Biochemist: The target is the sulfur carrier protein ThiS from Ruminococcus: MQVNGVSIPLEKPQTLLEFLNEKGYNLHRIAVERNEKIEAKEDYATIILQDSDVIEIVSFMGGGAC

The starting nanobody is: QVQLVESGGGLVQPGGSLRLSCAASGFTISNHIMTWVRQAPGKGPEWIAVIFRRGAIHRTDSTKGRFTISRDNAKNTLYLQMTSLKPEDTALYYCAKLDFSDYRGMKMYRGPGTQVTVSS

Modelled complex:
Amino acid sequence: MQVNGVSIPLEKPQTLLEFLNEKGYNLHRIAVERNEKIEAKEDYATIILQDSDVIEIVSFMGGGAC
Amino acid sequence: QVQLVESGGGLVQPGGSLRLSCAASGFTISNHIMTWVRQAPGKGPEWIAVIFRRGAIHRTDSTKGRFTISRDNAKNTLYLQMTSLKPEDTALYYCAKLDFSDYRGMKMYRGPGTQVTVSS
């Protein structure tokens, strides 16, 4: 699986939601593109990650102005 | 050297339209995730829209589809088309290049911004 251009092995079956929580993302401040599709937040818990997935995650740090 | 320069802001009446431009130099915009952010006086930054490297777009619900991000890779320029402008859209608008040092480390490189003021 690739995330933001980095290969990350899937050592166990997990949902997109489980992955995001495990890695410490703030789910209120992200956008997720999976396999060229924007995934809606309500779908995170039902998406099962695959070794072939190509994911880009943008985390916007509100309140941390330049 | 990375540089982003926004333009196209100004004073506009409610209901009006503007197109903001962001000229990029020192990098190729299609190789990066690009975004538009706004900051009104006394508020934190508000994320408006992002265009992913392959062209997929995410927009926040706060603009209700009135703002559209796009890019022209040949001109190395990012755009924000704004329509049906409202006084609450008054803010400094800036574009940013997003870079990743690892799968979760994100750095933002922004321009100085262009002011948009919506007032009658």

Structural biologist: All structures and binding effects discussed here are computed, not measured.

Biochemist: Numbering each chain sequentially, the first trial is R53H/F100S in the nanobody. What happens?

Structural biologist: R53 in CDR2 forms a salt bridge with target E56, and F100 in CDR3 rests against target N4. Predicted binding is far weaker, so the start remains our template. No reliable bound arrangement emerges. Losing either the charge or the large ring could be responsible.

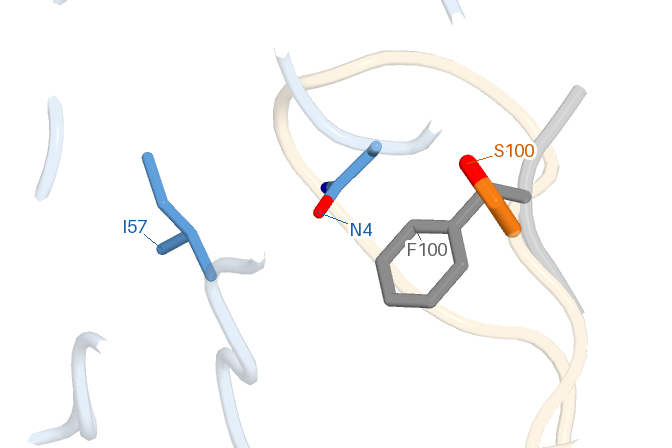
F100S near target N4 and I57, with the old side chain gray, the new one orange and target residues blue. The close-ups each come from a single predicted structure, whose polar contacts are dashed; the text goes by what most predictions agree on, which may be fewer bonds.

Biochemist: What about H58Y/S101D?

Structural biologist: H58 in CDR2 touches target A31 and I38, while S101 in CDR3 has no steady partner. The pair is predicted to stabilize the complex greatly and becomes the template. Tyrosine keeps both contacts and reaches target F60; D101 makes no lasting contact. Extra aromatic packing may help, but neither substitution is tested alone.

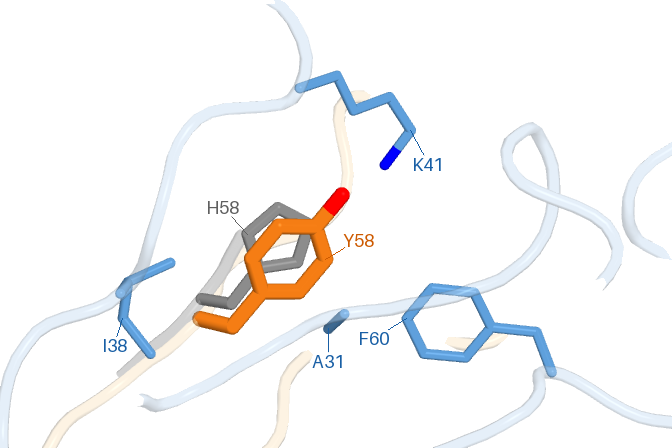
H58Y beside target A31, I38, K41 and F60.

Biochemist: And R53P/A56D, both in CDR2?

Structural biologist: R53 holds target E56 through a salt bridge and a backbone hydrogen bond, and A56 touches target I38. Predicted binding is much weaker, with no dependable placement of the nanobody. Proline removes a positive charge and constrains the backbone, while aspartate adds negative charge near an acidic surface, so either could hurt.

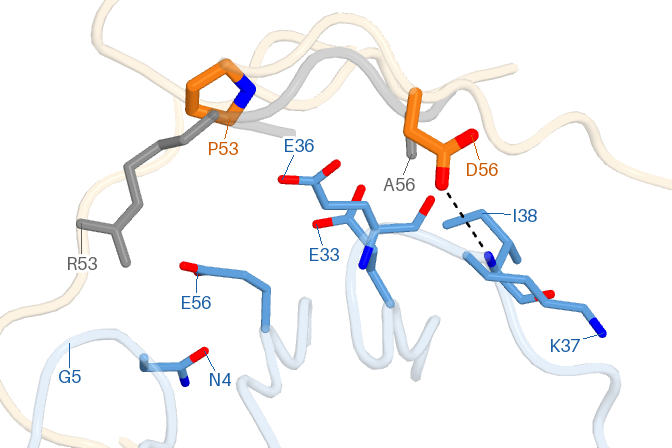
R53P/A56D with target E33, E36, I38 and E56.

Biochemist: What does F52A do alone?

Structural biologist: F52 in CDR2 lies across target A31, E33, I38, E56 and V58, mostly strand residues. Alanine is predicted to destabilize the complex severely. No convincing bound structure remains, probably because a methyl group cannot cover the surface that the ring does.

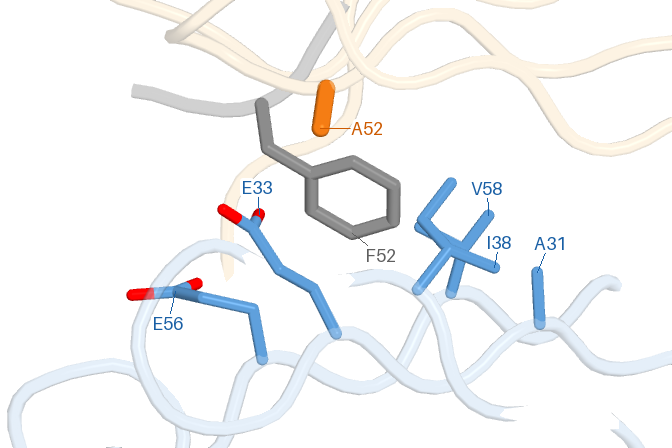
F52A among target A31, E33, I38, E56 and V58.

Biochemist: How does F100Q fare?

Structural biologist: The ring it replaces leans on target N4. Predicted binding is far weaker. Glutamine still touches that residue, and binder A56 gains target E33, but binder I33, L98 and Y103 lose contacts with target E56, V58 and V3, respectively. The phenylalanine may therefore help position its neighbors.

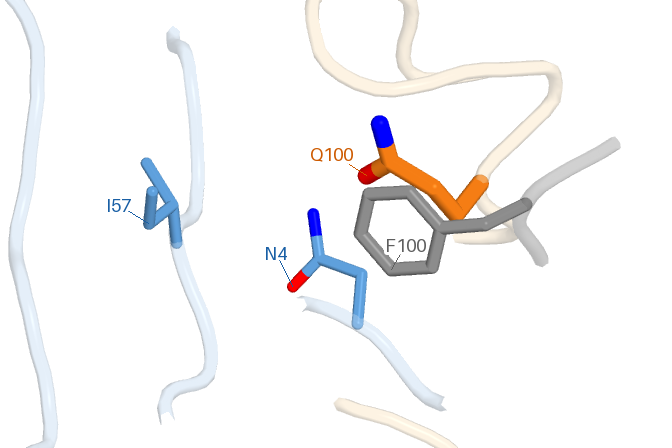
F100Q near target N4 and I57.

Biochemist: What happens with R54K?

Structural biologist: R54 in CDR2 forms a salt bridge with target E33, touches target N35 and E36, and hydrogen-bonds to the backbone of target V54. Predicted binding is essentially unchanged, and the template keeps arginine. Lysine retains only target E36, while binder T60 gains target F60. Positive charge near this acidic patch may matter more than the exact bonds.

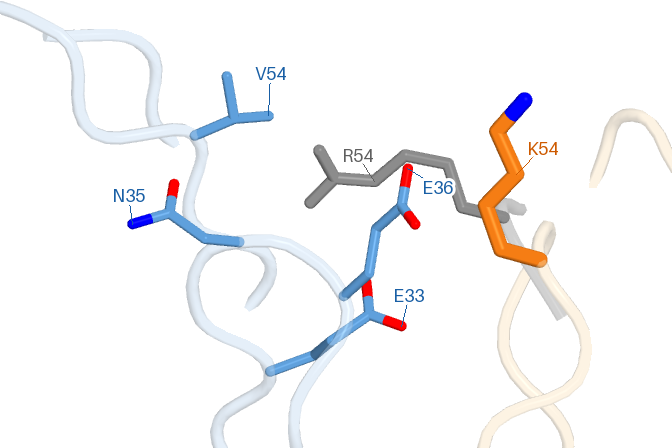
R54K with target E33, N35, E36 and V54.

Biochemist: And F52N/M108Y?

Structural biologist: F52 covers the patch around target I38 and V58, while M108 in CDR3 only grazes target M61. Together the substitutions are predicted to destabilize the complex greatly. N52 hydrogen-bonds to target E33, and Y108 to target S59 and M61. The nanobody shifts, gaining framework contacts with target M61 and G63 but losing others with target I38, E56 and V58. As with F52A, losing the ring is a likely cause, though M108Y may contribute.

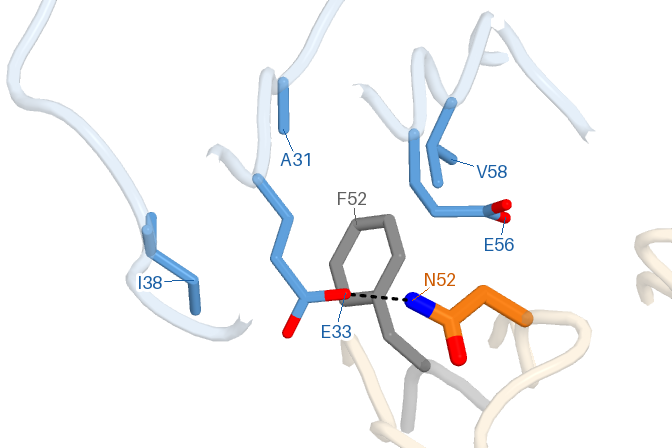
F52N among target A31, E33, I38, E56 and V58.

Biochemist: What about A56I?

Structural biologist: The alanine touches only target I38. Predicted binding stays about the same, so the substitution is not kept. Isoleucine also reaches target E33 and E36, but a hydrophobic group probably gains little against charged side chains.

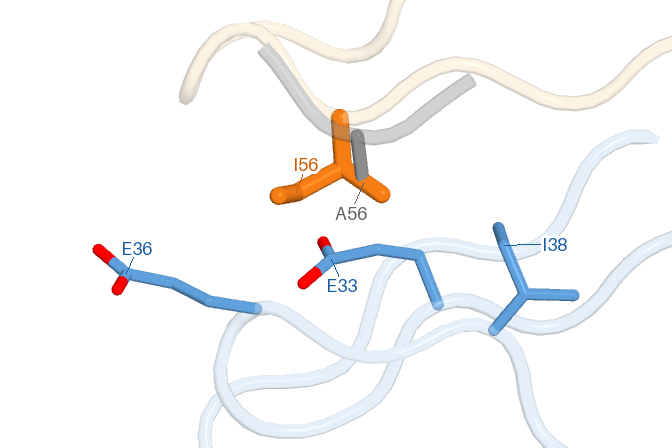
A56I beside target E33, E36 and I38.

Biochemist: What does M106Q do?

Structural biologist: M106 in CDR3 sits against target V58 and M61. Glutamine is predicted to stabilize the complex and joins the template. It contacts target S59 and hydrogen-bonds to its backbone, although binder R104 loses contact with target Y25. The amide plausibly satisfies an exposed backbone group at the end of the target strand.

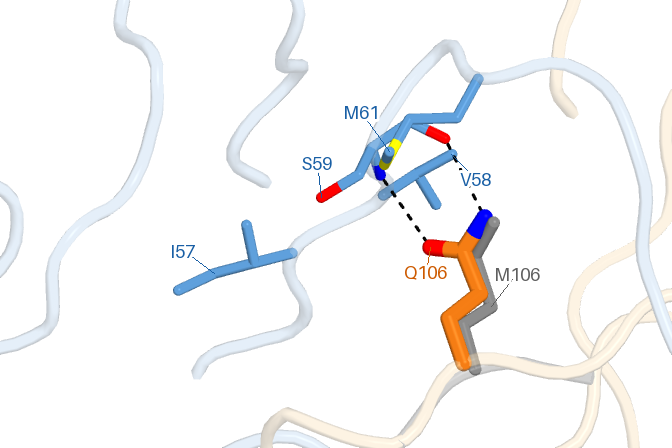
M106Q with target I57, V58, S59 and M61.

Biochemist: How does R54E/F100L compare with that template?

Structural biologist: R54 pairs with target E33, and F100 meets target N4. Predicted binding is weaker. E54 puts a negative charge close to target E33, while L100 touches target N4 and E56. Binder R53 loses its backbone hydrogen bond to target E56, and binder F52 loses target A31. Repulsion and the missing ring could both contribute.

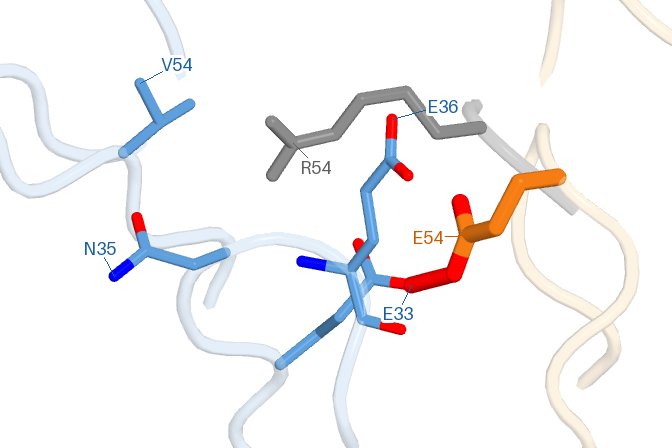
R54E near target E33, N35, E36 and V54.

Biochemist: And L98W?

Structural biologist: L98 in CDR3 rests on target V58. With tryptophan there, predicted binding is much weaker. The ring keeps that contact and adds target S59, and binder R104 regains target Y25, so the contacts do not explain the result. The site may simply accommodate bulk poorly.

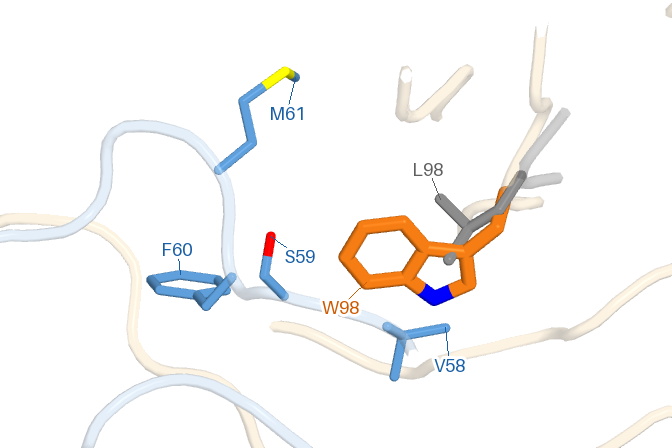
L98W beside target V58, S59, F60 and M61.

Biochemist: What comes of F52R/R53E?

Structural biologist: F52 spans the target's strand surface, and R53 pairs with target E56. This trial is predicted to destabilize the complex severely, leaving no trustworthy binding geometry. It puts a charge on a partly hydrophobic patch and turns an attractive charge pair into a repulsive one; either might suffice.

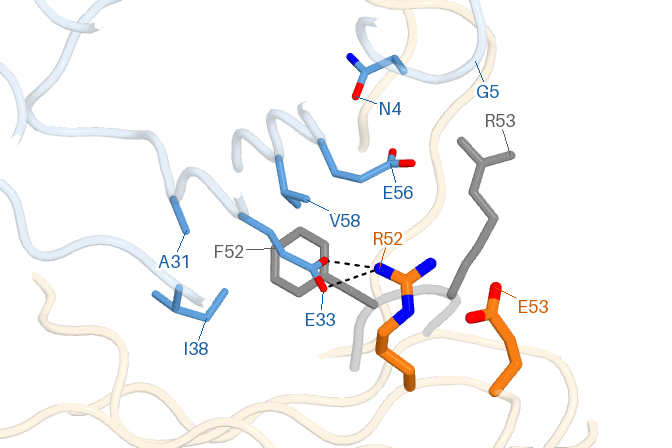
F52R/R53E with target A31, E33, I38, E56 and V58.

Biochemist: What about Y58R?

Structural biologist: Binder Y58 lies against target A31, I38 and F60. Predicted binding becomes far weaker. Arginine only brushes the first two, and binder W47 in the framework loses its contact with target V58 and its hydrogen bond to the backbone of target M61. Binder R54 gains a salt bridge with target E36, but that apparently cannot make up for losing a ring on this hydrophobic patch.

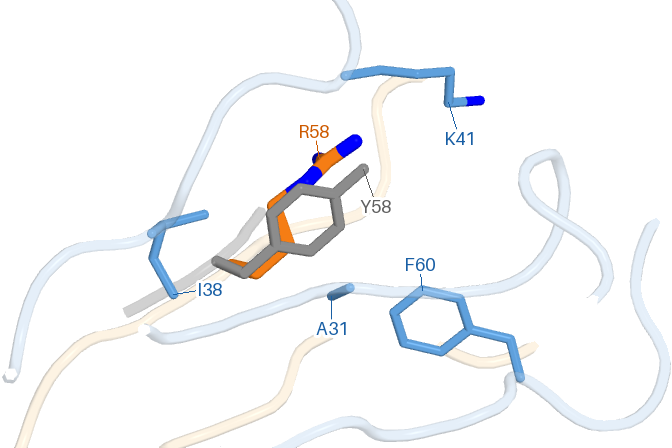
Y58R near target A31, I38, K41 and F60.

Biochemist: How does H32Y/Y58H do?

Structural biologist: H32 in CDR1 has no steady target contact, and Y58 covers target A31, I38 and F60. Predicted binding is stronger, making this the template. The restored H58 touches target A31 and F60, while Y32 has no regular partner. Binder V50 gains target F60 and binder T60 gains target A65 and C66, although binder P45 and F52 lose target G62 and A31, respectively. Y32 might act indirectly by shaping its loop, but the two effects cannot be separated.

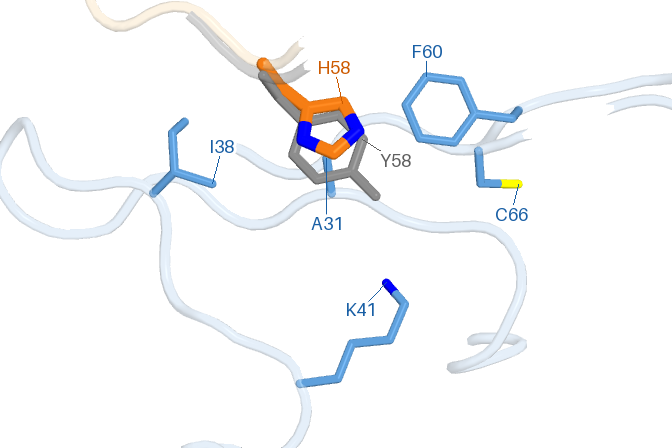
Y58H with target A31, I38, F60 and C66.

Biochemist: And H58Y/F100S?

Structural biologist: H58 now meets target A31 and F60, and F100 still touches target N4. The combination is predicted to destabilize the complex greatly. Tyrosine adds target I38, but serine hardly reaches target N4. Binder W47 loses its hydrogen bond to target M61, and binder T60 loses target A65 and C66. Given F100Q, I suspect the lost phenylalanine, though this trial does not isolate it.

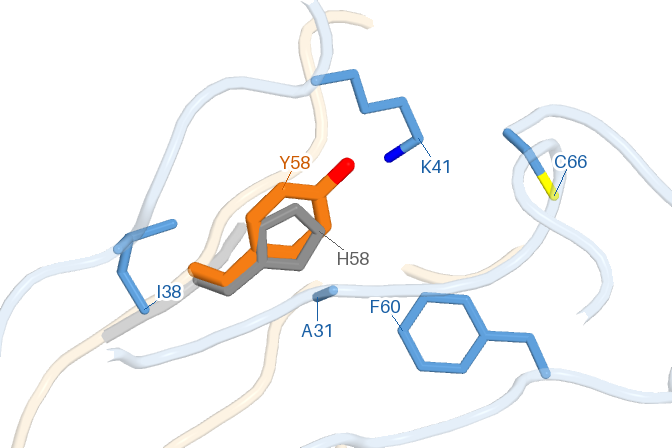
H58Y with target A31, I38, F60 and C66.

Biochemist: What happens with I33E/R104Y?

Structural biologist: I33 in CDR1 contacts target E56 and V58. R104 in CDR3 lies against target K23 and Y25, hydrogen-bonding to the former's backbone. Predicted binding is far weaker, and no bound arrangement is credible. Glutamate may be repelled by target E56, and replacing the arginine could add to the cost.

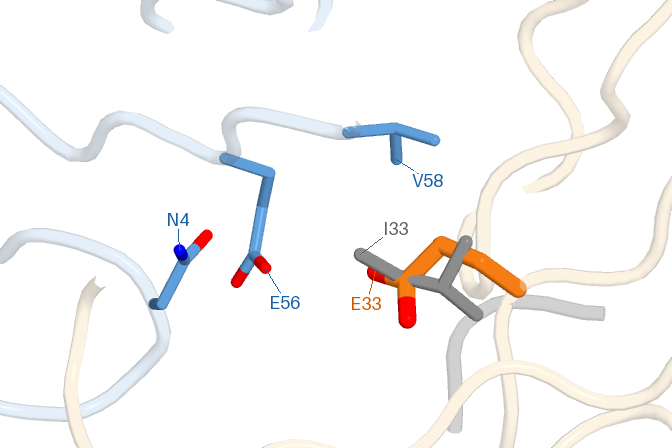
I33E near target N4, E56 and V58.

Biochemist: Which variant ranks highest overall?

Structural biologist: The template from the H32Y/Y58H trial, whose predicted binding is far stronger than the start's. It carries H32Y/S101D/M106Q, with binder position 58 back at histidine, and its interface is modelled with confidence.

Its sequence is: QVQLVESGGGLVQPGGSLRLSCAASGFTISNYIMTWVRQAPGKGPEWIAVIFRRGAIHRTDSTKGRFTISRDNAKNTLYLQMTSLKPEDTALYYCAKLDFDDYRGQKMYRGPGTQVTVSS

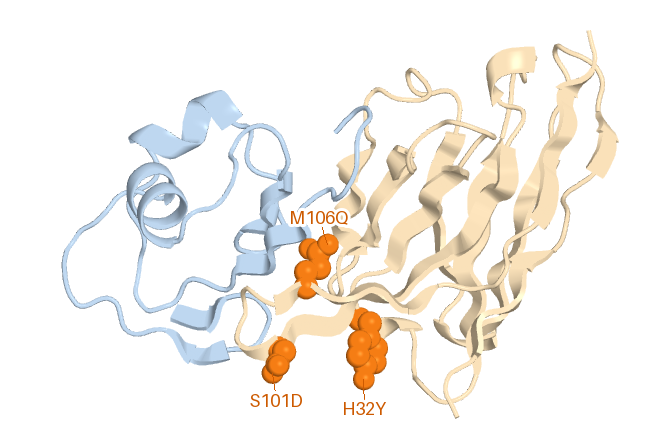
The whole final complex, with the target pale blue, the binder pale orange and the side chains that differ from the start as orange spheres.

Biochemist: So what does this target want from a binder?

Structural biologist: The predictions favor hydrophobic cover over target I38, V58 and F60, supplied by binder I33, W47, V50, F52 and L98. Within the binder, they favor phenylalanine at 52 and 100, histidine or tyrosine at 58, and leucine over tryptophan at 98, while 56 tolerates alanine or isoleucine.

Around that core, they favor positive side chains at binder 53 and 54, facing target E56, E33 and E36, with lysine acceptable at 54. Glutamine suits binder 106, where it can hydrogen-bond to the backbone of target S59. Binder Y103 and R104 extend the interface toward target N4 and K23, though neither is tested alone. Binder Y32 and D101 each arrive in a favorable pair without steady target contacts, so their own value is uncertain.

The predictions argue against small or polar replacements for the two phenylalanines and against arginine at binder 58. Less directly, since the evidence comes from paired substitutions, they also disfavor acidic side chains at binder 33, 53, 54 and 56, close to the target's glutamates.